Side-chain changes in a nanobody against a glutathione S-transferase C-terminal domain-containing protein

The surface covered by the nanobody was a largely helical face, bordered by loops, on a glutathione S-transferase C-terminal domain-containing protein from Gammaproteobacteria. All structures and effects on binding described here were computed by prediction, and none was measured in a laboratory.

Target sequence: MNILTPWAKASCSPPGERRWACLTRQALGDGMLDAAMLARYEGLVRHPKLQSEAWYKAQLEKIHAALDEIERQADILEALPLEIGTLTLGCALGYLDFRFPELDWRRDHPQAERWFAKFDHQPAMAATRPHV

Starting nanobody sequence: EVQLVESGGGLVQPGGSLRLSCAASGRIDNTLLVGWYRQAPGKGRELVAGIIVFTDAAGYADSVKGRFTISRDNAKNTLYLQMNSLRPEDTAVYYCAFLIVDEEPQHGRIHFYWGQGTLVTVSS

Predicted structure:
């Protein structure tokens, strides 16, 4: 697992006192992405008779907890520039739109939706076609 | 396997312009983030500009806003960085980076790929 090595080598964090908060947000986004990939593996790749509903639900619970935290922080996030912390959170939300559209994560997270709309460009989303 | 090849670096005078290119090849279908980082001598790598692929949203470090433009050409699998109004402080090795999800069962993880870098020197 090489997830931390490239990000740890990247000097993308804001300087000074905000560095810790930025790195914490990066970890939140990475954790959400990991949970989403594990849920996807369980649901689409693992043989149906070997699938664990409890394991799948545990991954969804991690995703929902991360969404709740983004919702709680949304006003702060709106004031932040694009940096490694906010970028990773944006990537994670974009991944949910791409692989988990049925999750409807915006329903209970309207503040996170408002913040994420800063990243939403209709032409880019239209260019991402459903797989058939 | 993913390969990233940067080009377009060189020596330029202050106030000049350069356009960097990053040609990507291999298994890049599930790319989440593409970006440019730079590393000045004796310093760590810093994010210069990035694009979140699913939204096509671009972002910039404060030190380059208004001077640099990130863009990409999906047909050519190429990432660009247009650098205008260059300053001596922009001197660095510039790296493109792709964050890619490998959804294979045995190898399913988040992978971060770097190119080998291209040197930009801004000097009178």
């Amino acid at each position: 697992m090489n997830i931390l090595t490239p990000w740890a080598k990247a000097s993308c964090s804001p300087p000074g006192e905000r560095r810790w908060a930025c790195l914490t947000r990066q970890a939140l986004g990475d954790g959400m992405l990991d949970a989403a990939m594990l849920a996807r593996y369980e649901g689409l790749v693992r043989h149906p008779k070997l699938q664990s509903e409890a394991w799948y639900k545990a991954q969804l619970e991690k995703i929902h907890a991360a969404l709740d935290e983004i919702e709680r922080q949304a006003d702060i996030l709106e004031a932040l520039p694009l940096e490694i912390g906010t970028l990773t959170l944006g990537c994670a939300l974009g991944y949910l739109d791409f692989r988990f559209p049925e999750l409807d994560w915006r329903r209970d997270h309207p503040q996170a939706e408002r913040w994420f709309a800063k990243f939403d460009h209709q032409p880019a989303m239209a260019a991402t076609r459903p797989h058939v | 396997e993913v390969q990233l090849v940067e080009s377009g670096g060189g020596l330029v005078q202050p106030g000049g312009s350069l356009r960097l290119s990053c040609a990507a090849s291999g298994r890049i279908d599930n790319t989440l983030l593409v970006g440019w980082y730079r590393q000045a001598p004796g310093k760590g790598r810093e994010l210069v500009a990035g694009i979140i692929v699913f939204t096509d949203a671009a972002g910039y470090a404060d030190s380059v806003k208004g001077r640099f433009t990130i863009s990409r050409d999906n047909a050519k699998n190429t990432l660009y960085l247009q650098m205008n109004s260059l300053r001596p402080e922009d001197t660095a090795v510039y790296y493109c980076a792709f964050l890619i999800v490998d959804e294979e069962p045995q190898h399913g993880r988040i992978h971060f790929y770097w190119g080998q870098g291209t040197l930009v020197t801004v000097s009178s």

In the starting model, the binder's CDR2 loop laid Ile52 and Phe54 along the target helix running from Leu87 to Phe98, with CDR1 beside them. CDR3 covered target Met37 and Tyr41, and its Glu103 formed salt bridges with target Arg40 and Arg99. Each candidate was made from, and compared with, the best design up to that point, called the current lead.

The first candidate combined F54V, A58L and I110R, and predicted affinity rose sharply. In CDR3, Arg110 kept the isoleucine's contacts with target Leu33 and Met37 while adding salt bridges to Asp30 and Asp34. A long carbon stem with a positive tip suits a hydrophobic patch edged with acids. In CDR2, where Ala58 had made no steady contact, Leu58 lay against target Asp120 and Gln122 and formed a backbone hydrogen bond with Asp120. Val54 retained target Gly94 and Phe98 but gave up Tyr95. The pose also shifted, so no single change could take the credit. This became the current lead.

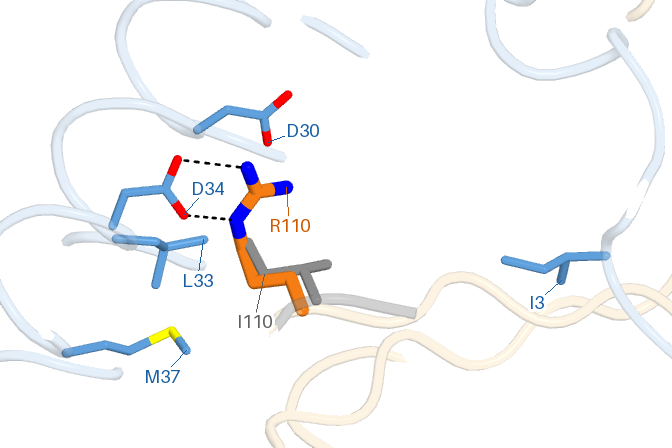
I110R is shown with the old side chain in gray, the new one in orange, and target Ile3, Asp30, Leu33, Asp34 and Met37 in blue. These views use one predicted model apiece and draw its polar contacts as dashes; a bond that most other predictions lack is treated as absent in the text.

With N30Y, L58F and P105V, predicted affinity stayed about level. Binder Phe58 preserved the backbone bond to target Asp120 and rested against His121 and Gln122. Binder positions 30 and 105 only grazed target Arg99 and Tyr41, respectively, before and after, which may explain the lack of effect. None of the changes was kept.

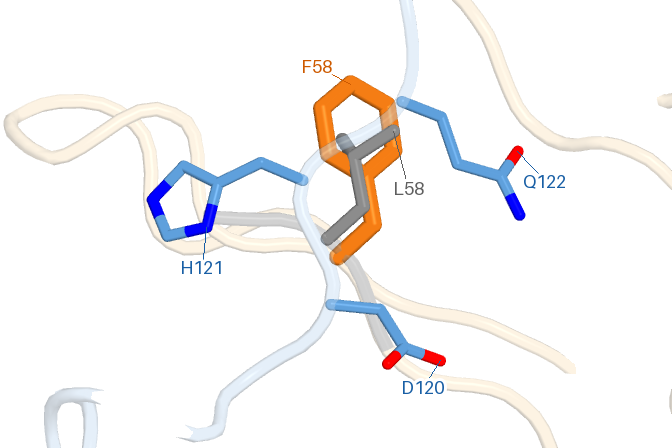
L58F is shown beside target Asp120, His121 and Gln122.

T55L, made alone, was predicted to weaken binding severely. Thr55 in CDR2 had lightly touched target Gly94, Phe116 and His121, whereas the leucine variant could not be placed on the target with confidence. The longer side chain probably did not fit so close to the helix, a reminder that light contact need not mean spare room. The lead retained threonine.

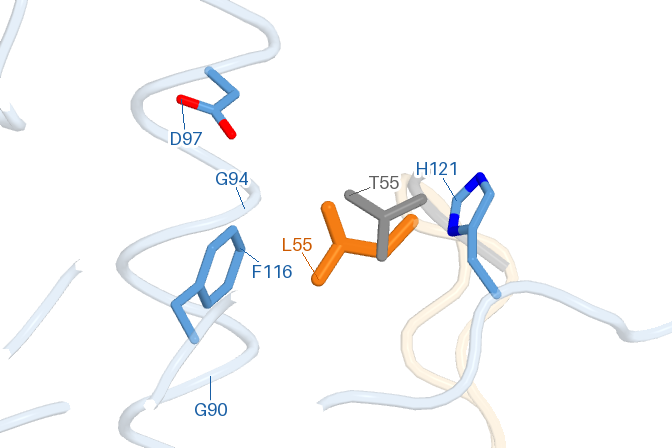
T55L is shown with target Gly90, Gly94, Asp97, Phe116 and His121.

The candidate carrying T31N, L32D and H107Y was predicted to bind far worse, and its position on the target was uncertain. Leu32 in CDR1 had covered target Cys91 and Tyr95, while binder Thr31 only brushed Val132 and binder His107 had no steady partner. Burying an acid against that nonpolar patch seemed the likeliest cost, although it was not tested separately. The set was dropped.

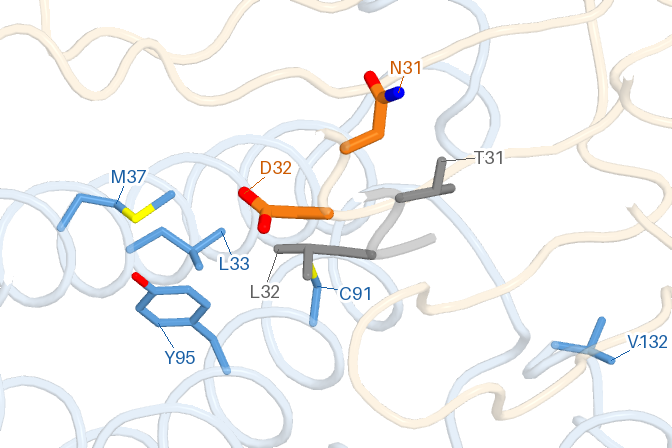
L32D and T31N appear with target Leu33, Met37, Cys91, Tyr95 and Val132.

After A57L, V101L and R110P, predicted affinity fell steeply, and no reliable complex emerged. In the lead, binder Ala57 had touched target Phe119, and binder Val101 had touched Met37. Proline at 110 could not reproduce arginine's salt bridges to target Asp30 and Asp34 and would also constrain the CDR3 backbone. That plausibly contributed, but the share of each leucine was unresolved. The lead stood.

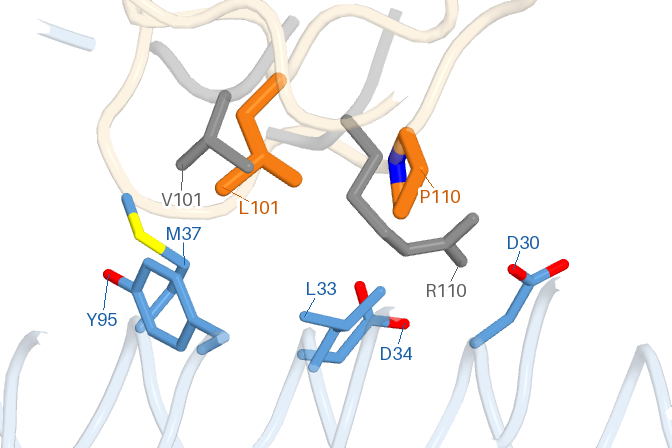
R110P and V101L appear with target Asp30, Leu33, Asp34, Met37 and Tyr95.

Together, L33H, I52R and R109F brought a large decrease in predicted affinity and left the binding geometry in doubt. Binder Leu33 had rested on target Leu87, and binder Ile52 had fitted among Leu87, Gly90, Cys91 and Phe119. Polar or charged replacements would be expected to sit poorly on this hydrophobic surface. Binder Arg109, at the fringe of target Met37, seemed a less likely cause. The candidate was set aside.

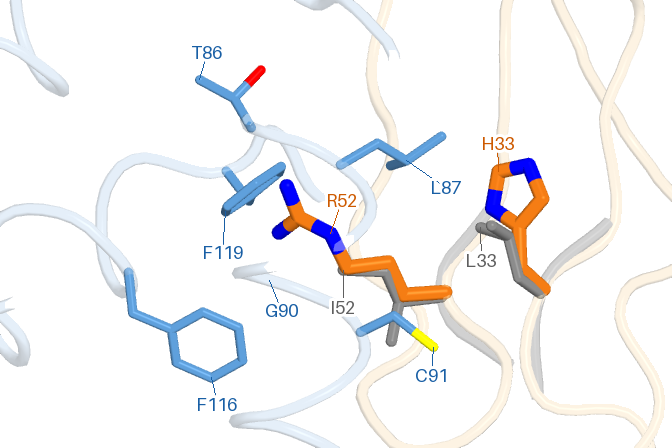
I52R and L33H are laid onto the earlier design's pose, near target Leu87, Gly90, Cys91 and Phe119.

L32F, G59N and E103D were predicted to weaken binding greatly, with no dependable placement of the nanobody. Binder Glu103 had paired with target Arg40 and Arg99 and hydrogen-bonded to Tyr95, and aspartate, one carbon shorter, may have fallen short of them. Crowding was also possible, either from binder Phe32 at target Cys91 and Tyr95 or from binder Asn59 near Leu82. These explanations could not be separated, and nothing was carried forward.

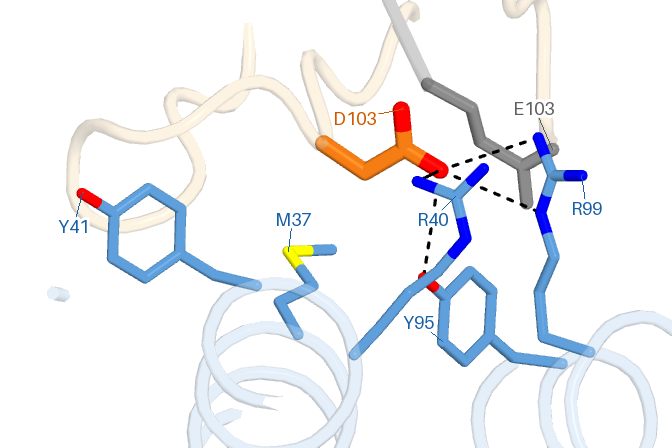
E103D is shown among target Met37, Arg40, Tyr41, Tyr95 and Arg99.

The combination of L32P, E104F and R110K left predicted affinity essentially unchanged. Binder Lys110 maintained the salt bridges to target Asp30 and Asp34, suggesting that either long basic residue could serve there. Binder Pro32 held onto target Cys91 but lost Tyr95, and binder Phe104 found no steady partner where glutamate had skimmed Tyr41. Gains elsewhere, including a backbone bond from binder Asp56 to target Gln122, may have offset the losses. The current lead remained in place.

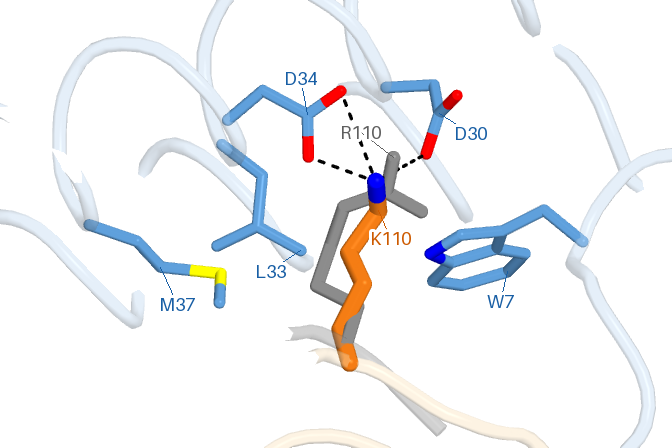
R110K is shown with target Trp7, Asp30, Leu33, Asp34 and Met37.

G108P, made alone, was predicted to strengthen binding. Gly108 in CDR3 had scarcely reached target Met37, but the proline ring settled against both Met37 and Tyr41. It probably helped by adding nonpolar surface and stiffening the loop. The pose shifted as well: binder Asp56 and Arg72 gained hydrogen bonds to target Gln122, and binder Thr55 met Phe116, while binder Val54 left Gly94. Some of the benefit may therefore have arisen away from the proline. This candidate took over as the lead.

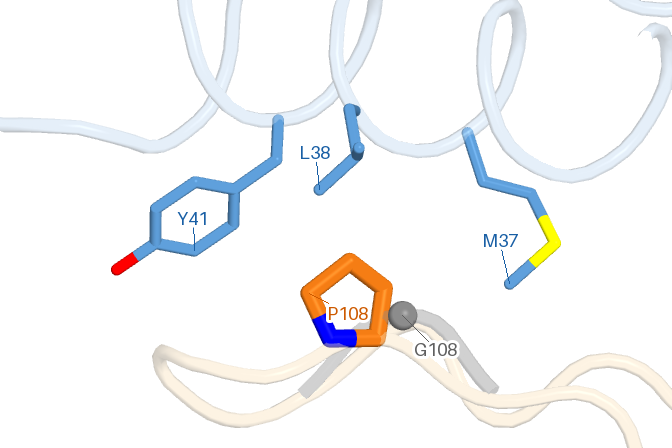
G108P is shown next to target Met37, Leu38 and Tyr41.

Predicted affinity fell sharply with L58Y, L99V and P108V. Binder Tyr58 kept the backbone bond to target Asp120 but exchanged leucine's packing along Asp120, His121 and Gln122 for Pro123. In CDR3, Val99 gained target Trp7, and Val108 still met Met37 and Tyr41. Hydrogen bonds from binder Arg72 to target Gln122 and from binder Glu103 to target Tyr95 disappeared. Losing proline's rigidity may have mattered, but the contacts did not fully explain so large a fall. The changes were discarded.

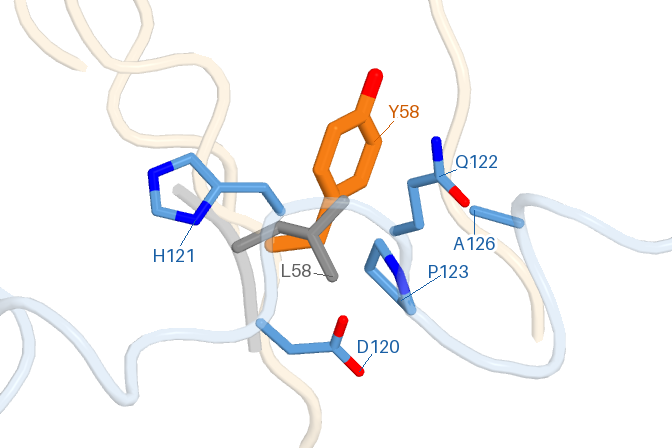
L58Y appears with target Asp120, His121, Gln122, Pro123 and Ala126.

A candidate with N30L, L58W and R109Q was predicted to bind about as well as the lead. Binder Trp58 made the same contacts as leucine, binder Leu30 drew closer to target Phe98, and binder Gln109 stayed at the edge of Met37. The pose moved, adding packing on target Leu33 and Gly94 but losing hydrogen bonds to Gln122. The exchange appeared roughly even, and the lead was retained.

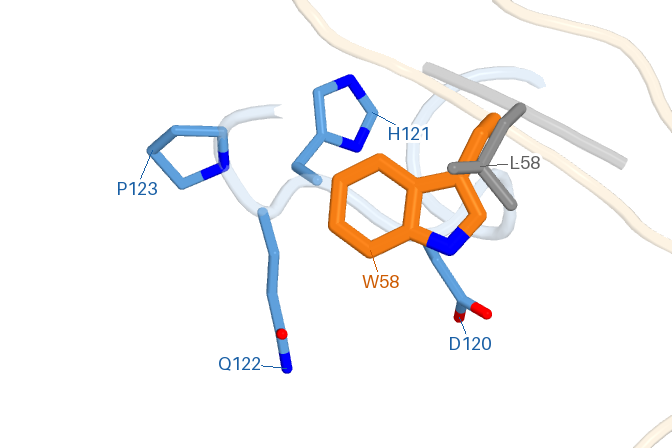
L58W appears beside target Asp120, His121, Gln122 and Pro123.

With T55V, A57L and E104G, predicted affinity increased. Binder Ala57 had reached only target Phe119, whereas Leu57 extended to Phe116 and His121 too, apparently filling space among their rings. Binder Val55, similar in size and branching to threonine, moved from target Phe116 to Gly94, and binder Gly104 remained peripheral. A57L had earlier belonged to a much weaker candidate in the predictions, which showed that a poor combination need not condemn each member. All three changes were carried forward, with their individual effects unknown.

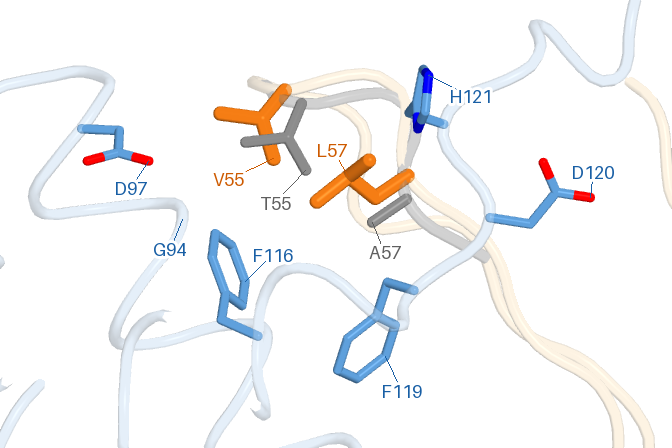
A57L and T55V are shown with target Gly94, Phe116, Phe119 and His121.

The pair R110K and H111Y was predicted to bind better. Binder Lys110 preserved arginine's salt bridges to target Asp30 and Asp34 and its packing against Leu33 and Met37. Binder Tyr111 had no steady contact, where histidine had brushed target Met1 and Ile3. Elsewhere, binder Glu103 gained packing against target Tyr95. These small differences offered no clear explanation, especially as R110K had already appeared in a neutral candidate. Both changes entered the current lead.

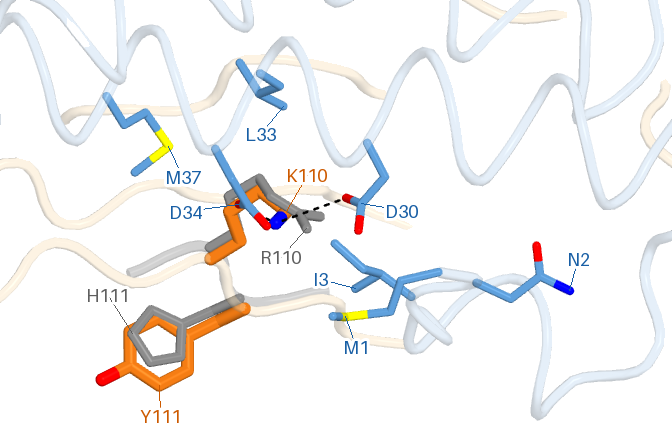
R110K and H111Y are shown with target Met1, Ile3, Asp30, Leu33, Asp34 and Met37.

F112W made little difference to predicted affinity. The CDR3 ring switched from target Trp7 to Ile84, while binder Leu32 lost Cys91 and binder Glu103 lost its hydrogen bond to Tyr95. The position seemed to accept either aromatic residue, and phenylalanine stayed.

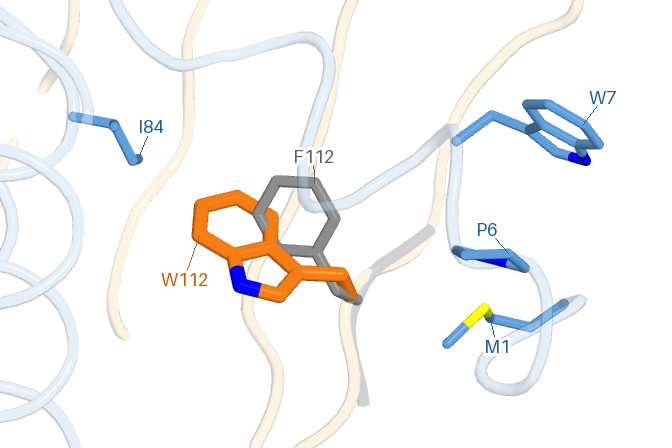
F112W is shown near target Met1, Pro6, Trp7 and Ile84.

Predicted affinity held about steady with L58S. Binder Ser58 kept the backbone bond to target Asp120 and, although it lost leucine's packing there, added a hydrogen bond to Gln122. That a small polar residue could stand in for leucine suggested that this part of CDR2 relied more on its backbone than on hydrophobic bulk. The lead kept leucine.

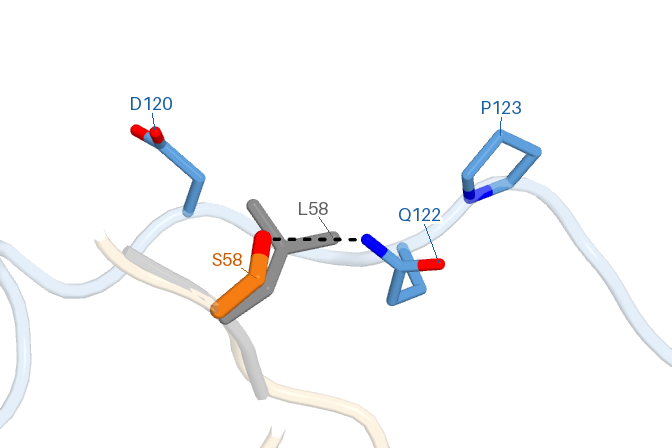
L58S appears with target Asp120, Gln122 and Pro123.

Q106E and K110P together were predicted to weaken binding. Binder position 106 only skimmed target Tyr41 in either form. Binder Pro110 still touched target Met37, but the contact with Leu33 and the salt bridges to Asp30 and Asp34 were gone. Lost charge pairing was the most plausible cause, consistent with the earlier proline at this position, though neither was tested alone. The pair was not adopted.

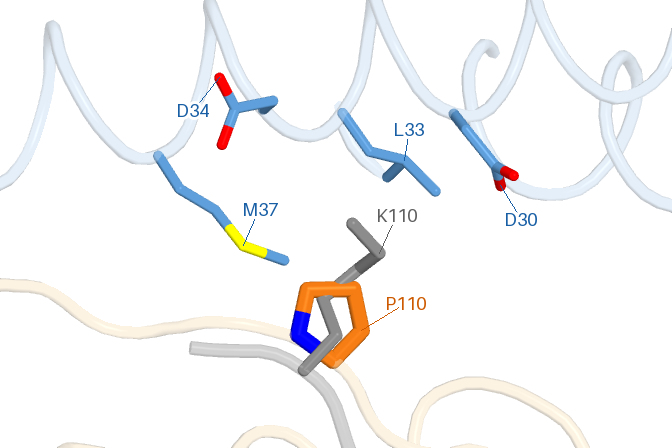
K110P appears with target Asp30, Leu33, Asp34 and Met37.

With V55Y, predicted affinity decreased. Binder Tyr55 gave up valine's contact with target Gly94, lay against Asp97 and Phe116, and hydrogen-bonded to Asp97. The new contacts did not themselves account for the decline. Taken with T55L, the result suggested that a compact, beta-branched side chain fitted best beside this helix, and valine remained.

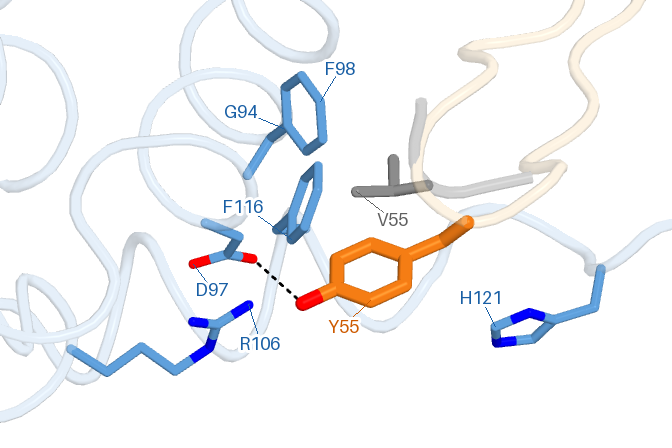
V55Y is shown among target Gly94, Asp97, Phe98, Phe116 and His121.

The G50Y candidate was predicted to bind worse. Gly50 in CDR2 had only approached target Leu82, while tyrosine spread across Leu82, Leu87 and Phe119. However, binder framework residues Tyr37 and Arg45 lost their packing against target Ile84 and Cys12, respectively, as did binder Leu58 against Asp120. The ring may have acted as a wedge, making local contacts at the expense of the wider fit. Glycine was kept.

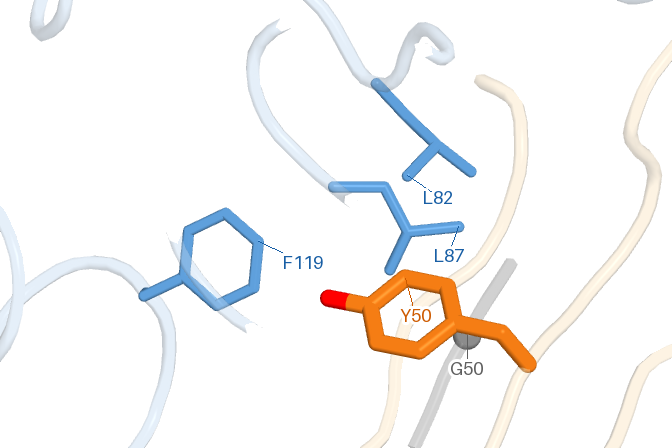
G50Y is shown with target Leu82, Leu87 and Phe119.

The best design overall was the lead that emerged from R110K and H111Y. It differed from the start by F54V, T55V, A57L, A58L, E104G, G108P, I110K and H111Y. It was predicted to bind far better than the starting nanobody, and its interface was modelled with confidence.

Final nanobody sequence: EVQLVESGGGLVQPGGSLRLSCAASGRIDNTLLVGWYRQAPGKGRELVAGIIVVVDLLGYADSVKGRFTISRDNAKNTLYLQMNSLRPEDTAVYYCAFLIVDEGPQHPRKYFYWGQGTLVTVSS

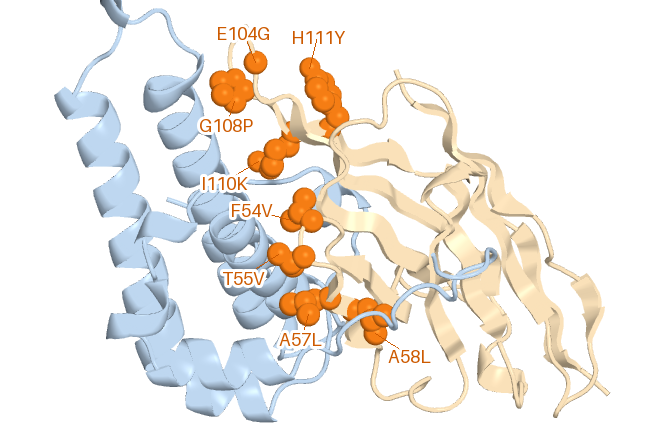
The whole final complex is shown with the target in pale blue, the binder in pale orange, and side chains that differ from the start as orange spheres.

The predictions favored a hydrophobic center with charge pairing alongside it. In the center, binder Leu32, Leu33 and Ile52 covered the target helix around Leu87, Cys91 and Tyr95, and binder Leu57 reached Phe116 and Phe119. The backbone of binder residues 56 and 58 bonded to the target loop at Gln122 and Asp120, with several side chains tolerated at 58. In CDR3, the favored designs had lysine or arginine at 110 for target Asp30 and Asp34, glutamate at 103 for target Arg40 and Arg99, and proline at 108 against target Met37 and Tyr41. That proline was the only gain traced to a single change.

The clearest thing to avoid was bulk at binder positions 50 and 55, where the predictions preferred glycine at the former and valine or threonine at the latter. With less certainty, because the changes came in groups, they also disfavored polar or charged residues at binder positions 32, 33 and 52, a shorter acid at 103, and proline at 110.